Mutations in a minibinder designed against an EthD domain-containing protein

The target was an EthD domain-containing protein from Sphingomonadaceae.

Target sequence: MFKAICLIRRKPGMTREAFIDRYENGHAVLCAKLIPGMAGYVRRYVVPDQTFLYPGAPDLDFDVVTELWYENREAYEASMKSLEDPAAAHALAEDERKLFDLSSIRRFIVEERTSALPPGGSGQ

Starting binder sequence: SKEELRKELKTAIKIAEELIEEAKKEGDDPDELEEVLEVLKEKYRNVDNVMSFDITMVLAYFEELKES

Backbone model:
Amino acid sequence: MFKAICLIRRKPGMTREAFIDRYENGHAVLCAKLIPGMAGYVRRYVVPDQTFLYPGAPDLDFDVVTELWYENREAYEASMKSLEDPAAAHALAEDERKLFDLSSIRRFIVEERTSALPPGGSGQ
Amino acid sequence: SKEELRKELKTAIKIAEELIEEAKKEGDDPDELEEVLEVLKEKYRNVDNVMSFDITMVLAYFEELKES
């Protein structure tokens, strides 16, 4: 899988609960229809008060890790090219302004590696 | 094209600077416009090194901001 990761902070003044509700029931539904070629679409919300930071580490500056999965880089690039259409870009921008702190948004690509795990290791 | 996006960025920067000046004269808060202006300038300086989608989104954000 080819994965793009977005780190996003919610718009100032919005509660976490309102953010999750609006993202899951509004923006995510729009994006699932509008963004072509995804093989997966995942939002991972930061759980309050359960973050470990080493001394001197800055606080987290995002509320959600959003993942866009594609079969390969070519599918991702074709999807992004399609979204350059002015109507699509405008629809995304309009909805994002209502929900996100746009100055916080960072999108990057990852290389994923997985480990084989022992059977029954989590059996509690 | 990148050349078209470069021209759009230059136009957007000029308009943003004008709107910021107008906001200051009217006693309105220019902070959101100033944040977007800095992003527009950064994309303009790096137009050849960023995805066209990213430039398109910043331009679309600026259009939405102007309408509000």
């Amino acid at each position: 899988m080819f994965k793009a990761i977005c780190l996003i902070r919610r718009k100032p003044g919005m509660t976490r609960e309102a953010f999750i509700d609006r993202y899951e029931n509004g923006h995510a539904v729009l994006c699932a229809k509008l963004i072509p070629g995804m093989a997966g679409y995942v939002r991972r919300y930061v759980v309050p008060d359960q973050t470990f930071l080493y001394p001197g580490a800055p606080d987290l500056d995002f509320d959600v890790v959003t993942e866009l999965w594609y079969e390969n880089r070519e599918a991702y690039e074709a999807s992004m090219k399609s979204l350059e259409d002015p109507a699509a870009a405008h629809a995304l921008a309009e909805d994002e302004r209502k929900l996100f702190d746009l100055s916080s948004i960072r999108r990057f690509i990852v290389e994923e590696r997985t480990s084989a795990l022992p059977p029954g290791g989590s059996g509690q | 094209s990148k050349e078209e996006l470069r021209k759009e960025l230059k136009t957007a920067i000029k308009i943003a600077e004008e709107l910021i000046e107008e906001a200051k004269k009217e006693g309105d808060d220019p902070d959101e416009l100033e944040e977007v202006l800095e992003v527009l300038k950064e994309k303009y300086r790096n137009v050849d090194n960023v995805m066209s989608f990213d430039i398109t989104m910043v331009l679309a954000y600026f259009e939405e901001l102007k309408e509000s």

Binding was never measured; all structures and effects described here are computational predictions.

In trial 1, predicted affinity of the Glu35Met/Glu64Val binder rose relative to the starting design. Met35, on helix 2, reached target Leu102. Val64, on helix 3, kept the glutamate's contacts with target His90, Ala93 and Glu94 but removed a negative charge beside Glu94, while binder Glu67 took over the hydrogen bond to His90. Added hydrophobic contact and relieved repulsion may both have helped. This variant became the template.

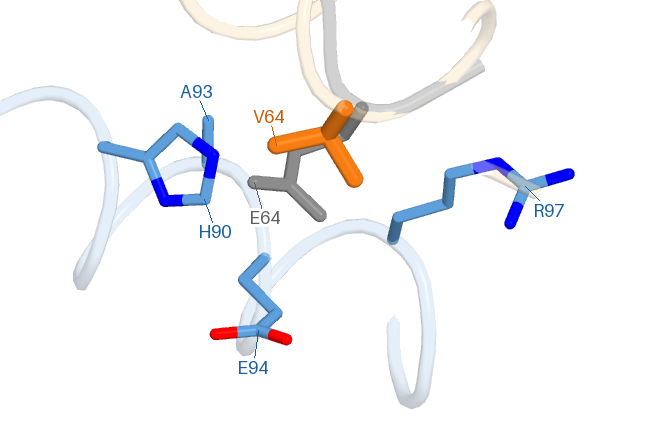
Glu64Val near target His90, Ala93, Glu94 and Arg97, with the old side chain gray, the new one orange and target residues blue. Only one of the repeated predictions is pictured each time, with dashes for its possible hydrogen bonds; only those that persist from model to model count as bonds in the text.

In trial 2, Met35Arg/Leu65Ser was predicted to bind much more weakly than the template. Arg35 traded target Leu102 for a salt bridge to Asp101 and a hydrogen bond to Ser103. Position 65 still only grazed target Arg97, which lost its contacts with binder Glu32 and Tyr61. The new polar bonds apparently did not compensate.

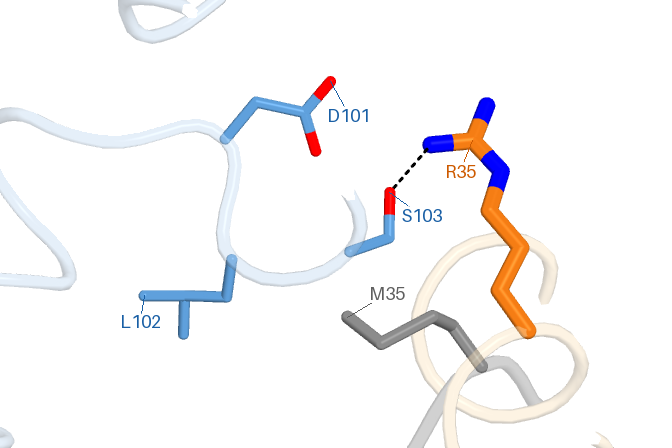
Met35Arg near target Asp101, Leu102 and Ser103.

In trial 3, Ser52Leu/Ala60Gly was modelled as a far weaker binder, with no reliable placement on the target. Ser52 had only brushed target Glu84, whereas Ala60 had rested against Ala89. Glycine removes that methyl group and tends to destabilize helices, a possible cause.

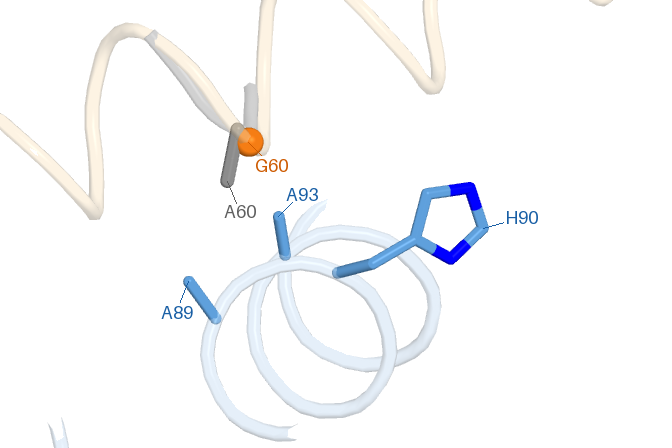
Ala60Gly near target Ala89, His90 and Ala93.

In trial 4, Met35Asp/Thr56Glu lost much of its predicted affinity. Asp35 gave up target Leu102, and Glu56 retained contact with target Glu84, probably an uncomfortable pairing of acids. Hydrogen bonds from the binder's Phe53 backbone and Ser68 also disappeared.

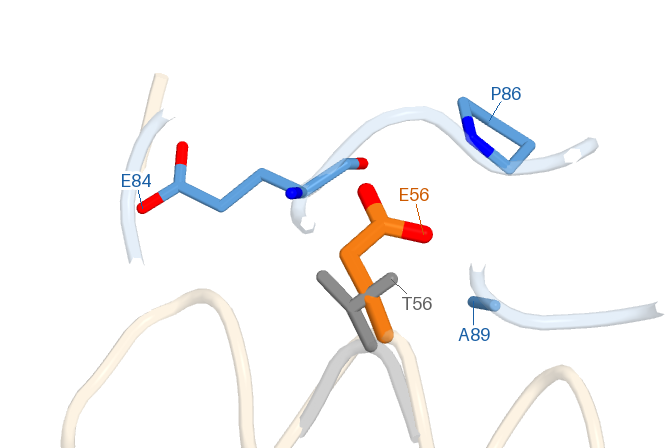
Thr56Glu near target Glu84, Pro86 and Ala89.

In trial 5, Phe53Tyr/Leu65Ile was a weaker predicted hit than the template. Tyr53 still lay against target Met80, Leu83 and Arg107 but lost the backbone hydrogen bond to Glu84, while Ile65 made fuller contact with target Arg97. The added hydroxyl may have suited this largely nonpolar site poorly.

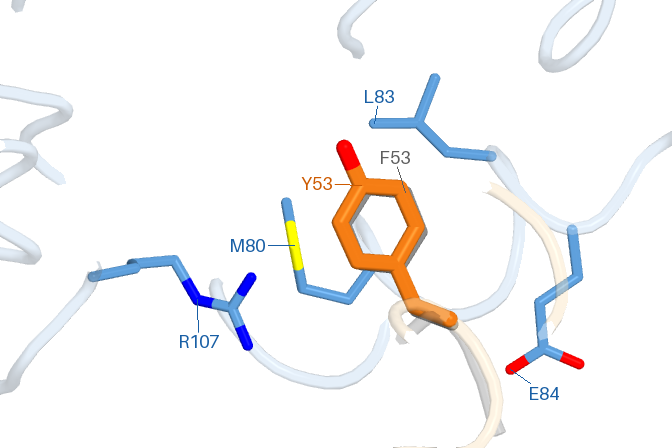
Phe53Tyr near target Met80, Leu83, Glu84 and Arg107.

In trial 6, computed affinity fell sharply for Phe53Leu/Val64Ile, and the complex could not be modelled with confidence. Leucine may have underfilled the ring's site at target Met80, Leu83 and Arg107, or isoleucine may have crowded target His90, Ala93 and Glu94.

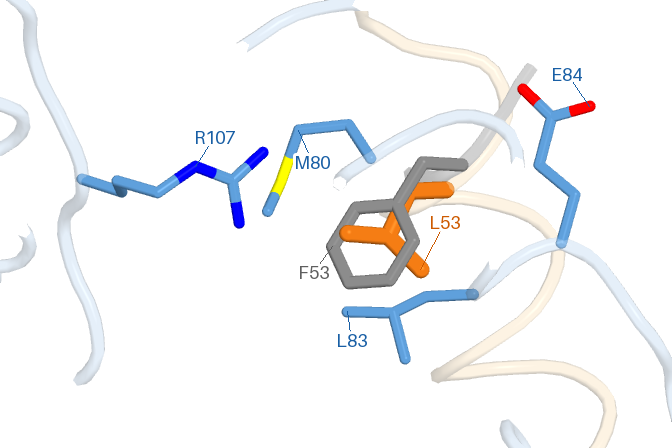
Phe53Leu near target Met80, Leu83, Glu84 and Arg107.

In trial 7, Tyr61His/Leu65Ile was expected to bind far more weakly than the template. His61 kept target Leu102, left Arg97, and gained Ala93 and a hydrogen bond to Glu96. Ile65 again met target Arg97. Since Leu65Ile had also been present in the milder loss of trial 5, the smaller, more polar ring at 61 was the likelier cause.

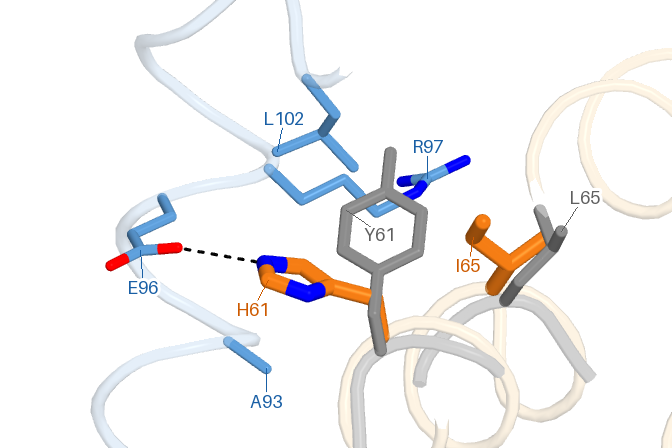
Tyr61His/Leu65Ile near target Ala93, Glu96, Arg97 and Leu102.

In trial 8, Val39Met/Ser52Asn appeared in the model to be a stronger binder. Val39, on helix 2, had made no lasting contact, but the longer methionine reached target Leu102 and Ser103, and Asn52 settled against target Glu84. Binder Tyr61 shifted from target Arg97 to Ala93 and a hydrogen bond with Glu96, and Phe53 lost its backbone hydrogen bond. The wider interface plausibly explained the gain, although neither mutation was tested alone. This variant became the template.

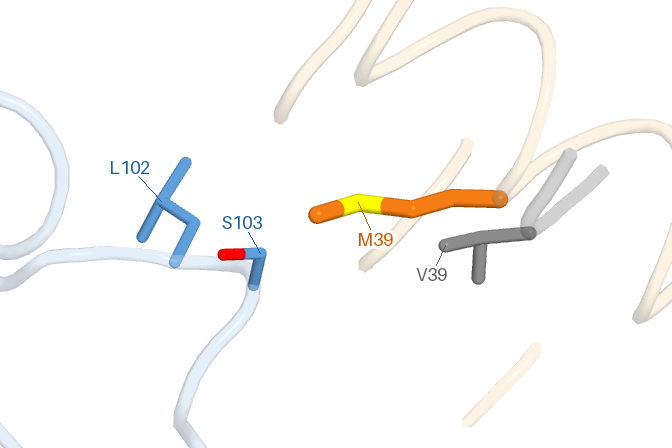
Val39Met near target Leu102 and Ser103.

In trial 9, Val47Ala/Ala60Lys suffered a large loss of predicted affinity and had no dependable binding mode. Val47, in a loop, had not engaged the target consistently. Lysine probably did not fit where Ala60 had faced the target helix at Ala89.

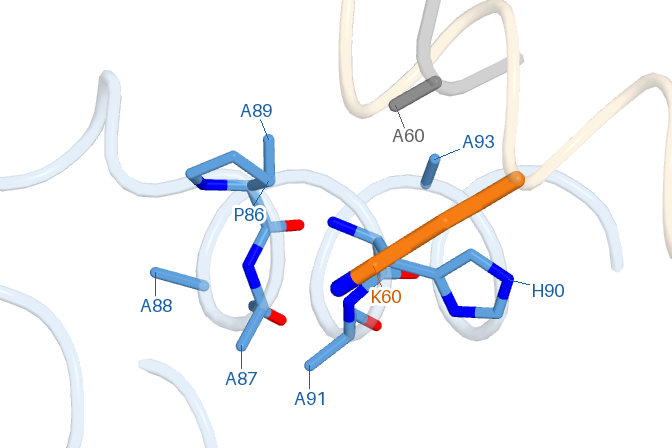
Ala60Lys, laid onto the template's pose, near target Pro86, Ala89, His90 and Ala93.

In trial 10, Met57Val/Glu67Ser was predicted to be a much weaker hit. Met57 had spanned target Ala89, Leu92 and Ala93, whereas the shorter valine only skimmed Ala93. Ser67 lost the hydrogen bond to target His90, and binder Met39 slipped off Ser103. Both new side chains seemed too short for their sites.

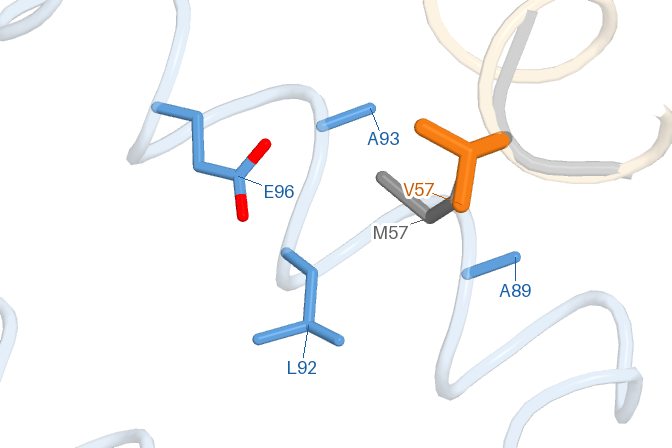
Met57Val near target Ala89, Leu92, Ala93 and Glu96.

In trial 11, predicted affinity dropped steeply for Met39Arg/Asp54Leu, which could not be placed reliably. The mutations put a charge where methionine had covered target Leu102 and removed the acid that had paired with target Arg107. Either could have been responsible.

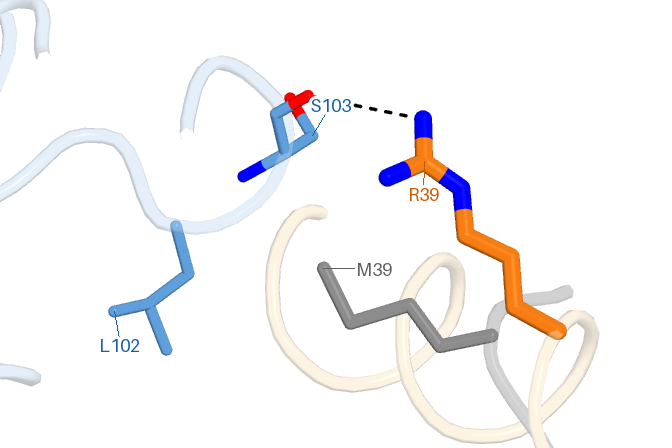
Met39Arg near target Leu102 and Ser103.

In trial 12, Val64Ile/Leu65Phe bound far more weakly than the template in the prediction, and its position was uncertain. Leu65 had been marginal to the interface, near target Arg97. The same result with Ile64 in trial 6 suggested little spare room against target His90, Ala93 and Glu94, although the bulky Phe65 may have contributed.

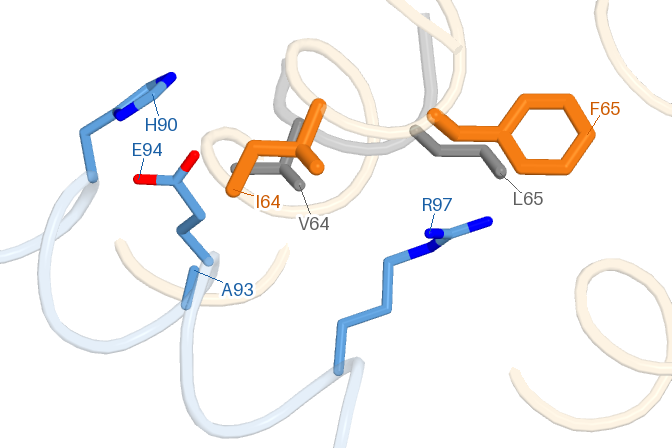
Val64Ile/Leu65Phe near target His90, Ala93, Glu94 and Arg97.

In trial 13, Phe53Ile/Leu65Gln was modelled as a much poorer binder, with no credible docking. Glutamine replaced a leucine at the edge of the interface. As in trial 6, an aliphatic residue stood at 53, suggesting that target Met80, Leu83 and Arg107 favored a flat aromatic ring.

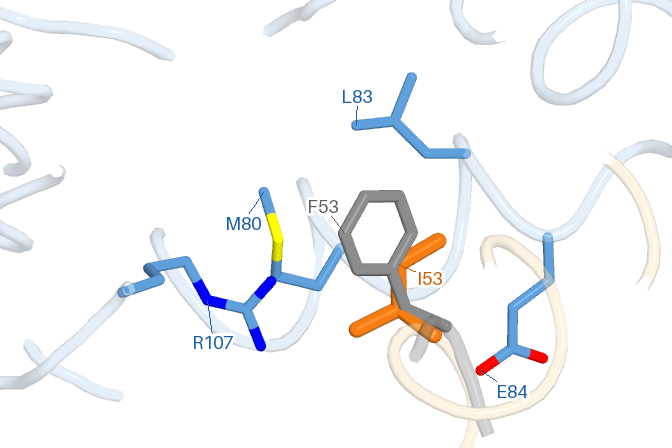
Phe53Ile near target Met80, Leu83, Glu84 and Arg107.

In trial 14, Tyr61Asp/Val64Ala lost a great deal of computed affinity. Asp61 gave up target Ala93 and Leu102 and replaced the hydrogen bond to Glu96 with a nearby like charge. Ala64 reached only target Glu94, and binder Met39 and Ser68 lost their contacts. Repulsion and reduced packing probably acted together.

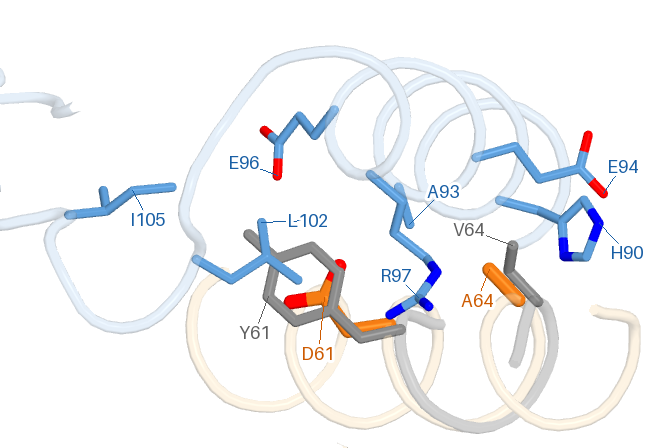
Tyr61Asp/Val64Ala near target His90, Ala93, Glu94, Glu96 and Leu102.

In trial 15, Thr56Ile/Lys66Ala was a predicted hit comparable to the template, which was retained. Ile56 lay against target Glu84 as threonine had, and neither residue at 66 engaged the target steadily. Binder Ser68 lost its hydrogen bond to target Arg97 without evident net cost.

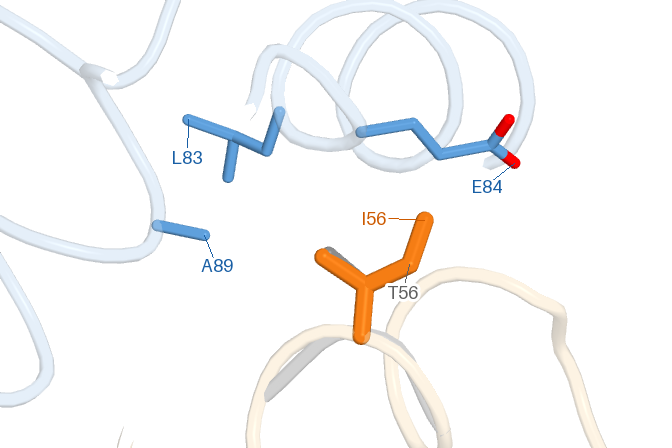
Thr56Ile near target Leu83, Glu84 and Ala89.

In trial 16, modelled affinity fell markedly for Met51Leu/Ala60Val. Leu51, in the loop before helix 3, kept target Met80 but lost Tyr76. Val60 touched target His90 and Ala93 as well as Ala89, yet binder Val64 lost Ala93. The extra bulk at 60 may have propped the helices apart.

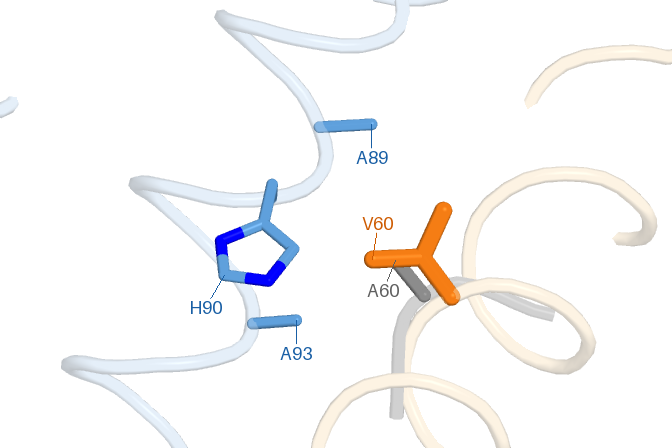
Ala60Val near target Ala89, His90 and Ala93.

In trial 17, Asn52Arg/Val64Ala was predicted to bind much less tightly than the template. Arg52 contacted target Glu84, as asparagine had, without forming a salt bridge. Ala64 again lost target His90 and Ala93, and binder Met39 left Ser103. Alanine was probably too small for this site.

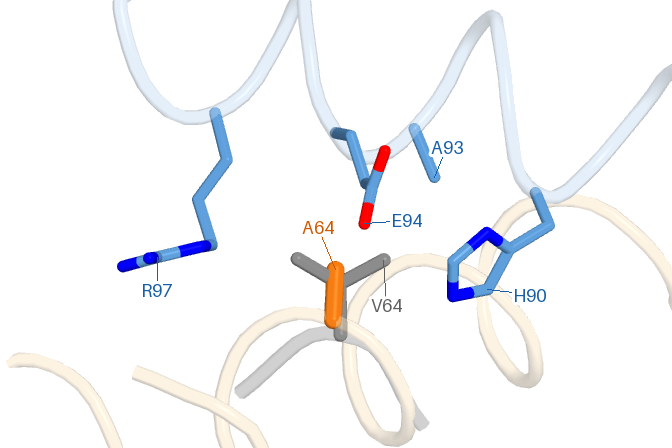
Val64Ala near target His90, Ala93, Glu94 and Arg97.

The best design was the trial 8 variant, Glu35Met/Val39Met/Ser52Asn/Glu64Val relative to the start. Its predicted binding was far better than that of the starting design, and its interface was modelled with confidence.

Final binder sequence: SKEELRKELKTAIKIAEELIEEAKKEGDDPDELEMVLEMLKEKYRNVDNVMNFDITMVLAYFEVLKES

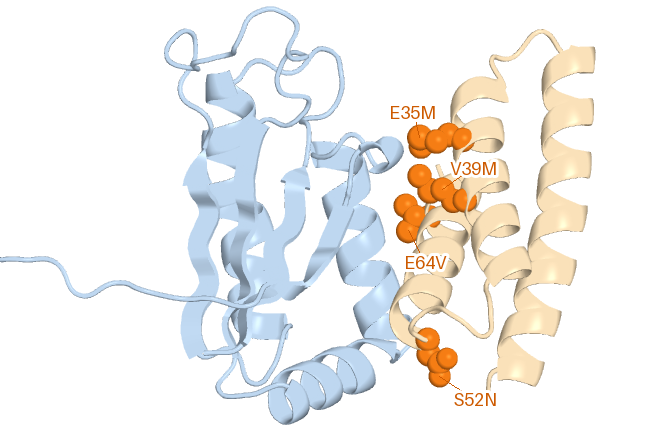
The final complex, with the target pale blue, the binder pale orange and side chains differing from the start as orange spheres.

Because mutations came in pairs, preferences at single positions remained inferences. The predictions favored a closely fitted, largely hydrophobic face on helix 3: phenylalanine at 53 against target Met80, Leu83 and Arg107; methionine at 57 across Ala89, Leu92 and Ala93; alanine at 60 against Ala89; tyrosine at 61 between Ala93, Glu96 and Leu102; and valine at 64 against His90, Ala93 and Glu94. Binder Met51 extended this face to target Tyr76 and Met80, and methionines at 35 and 39 covered target Leu102 and Ser103. Around it, binder Asp54 and Glu32 paired with target Arg107 and Arg97, Glu67 bonded to His90, and Asn52 lay against Glu84. Position 56 accepted threonine or isoleucine, and 66 accepted alanine.

The predictions disfavored charges at 35 and 39, acids at 56, 61 and 64 facing the target's glutamates, aliphatic residues at 53, shorter side chains at 57 and 61, and either more or less bulk at 60 and 64.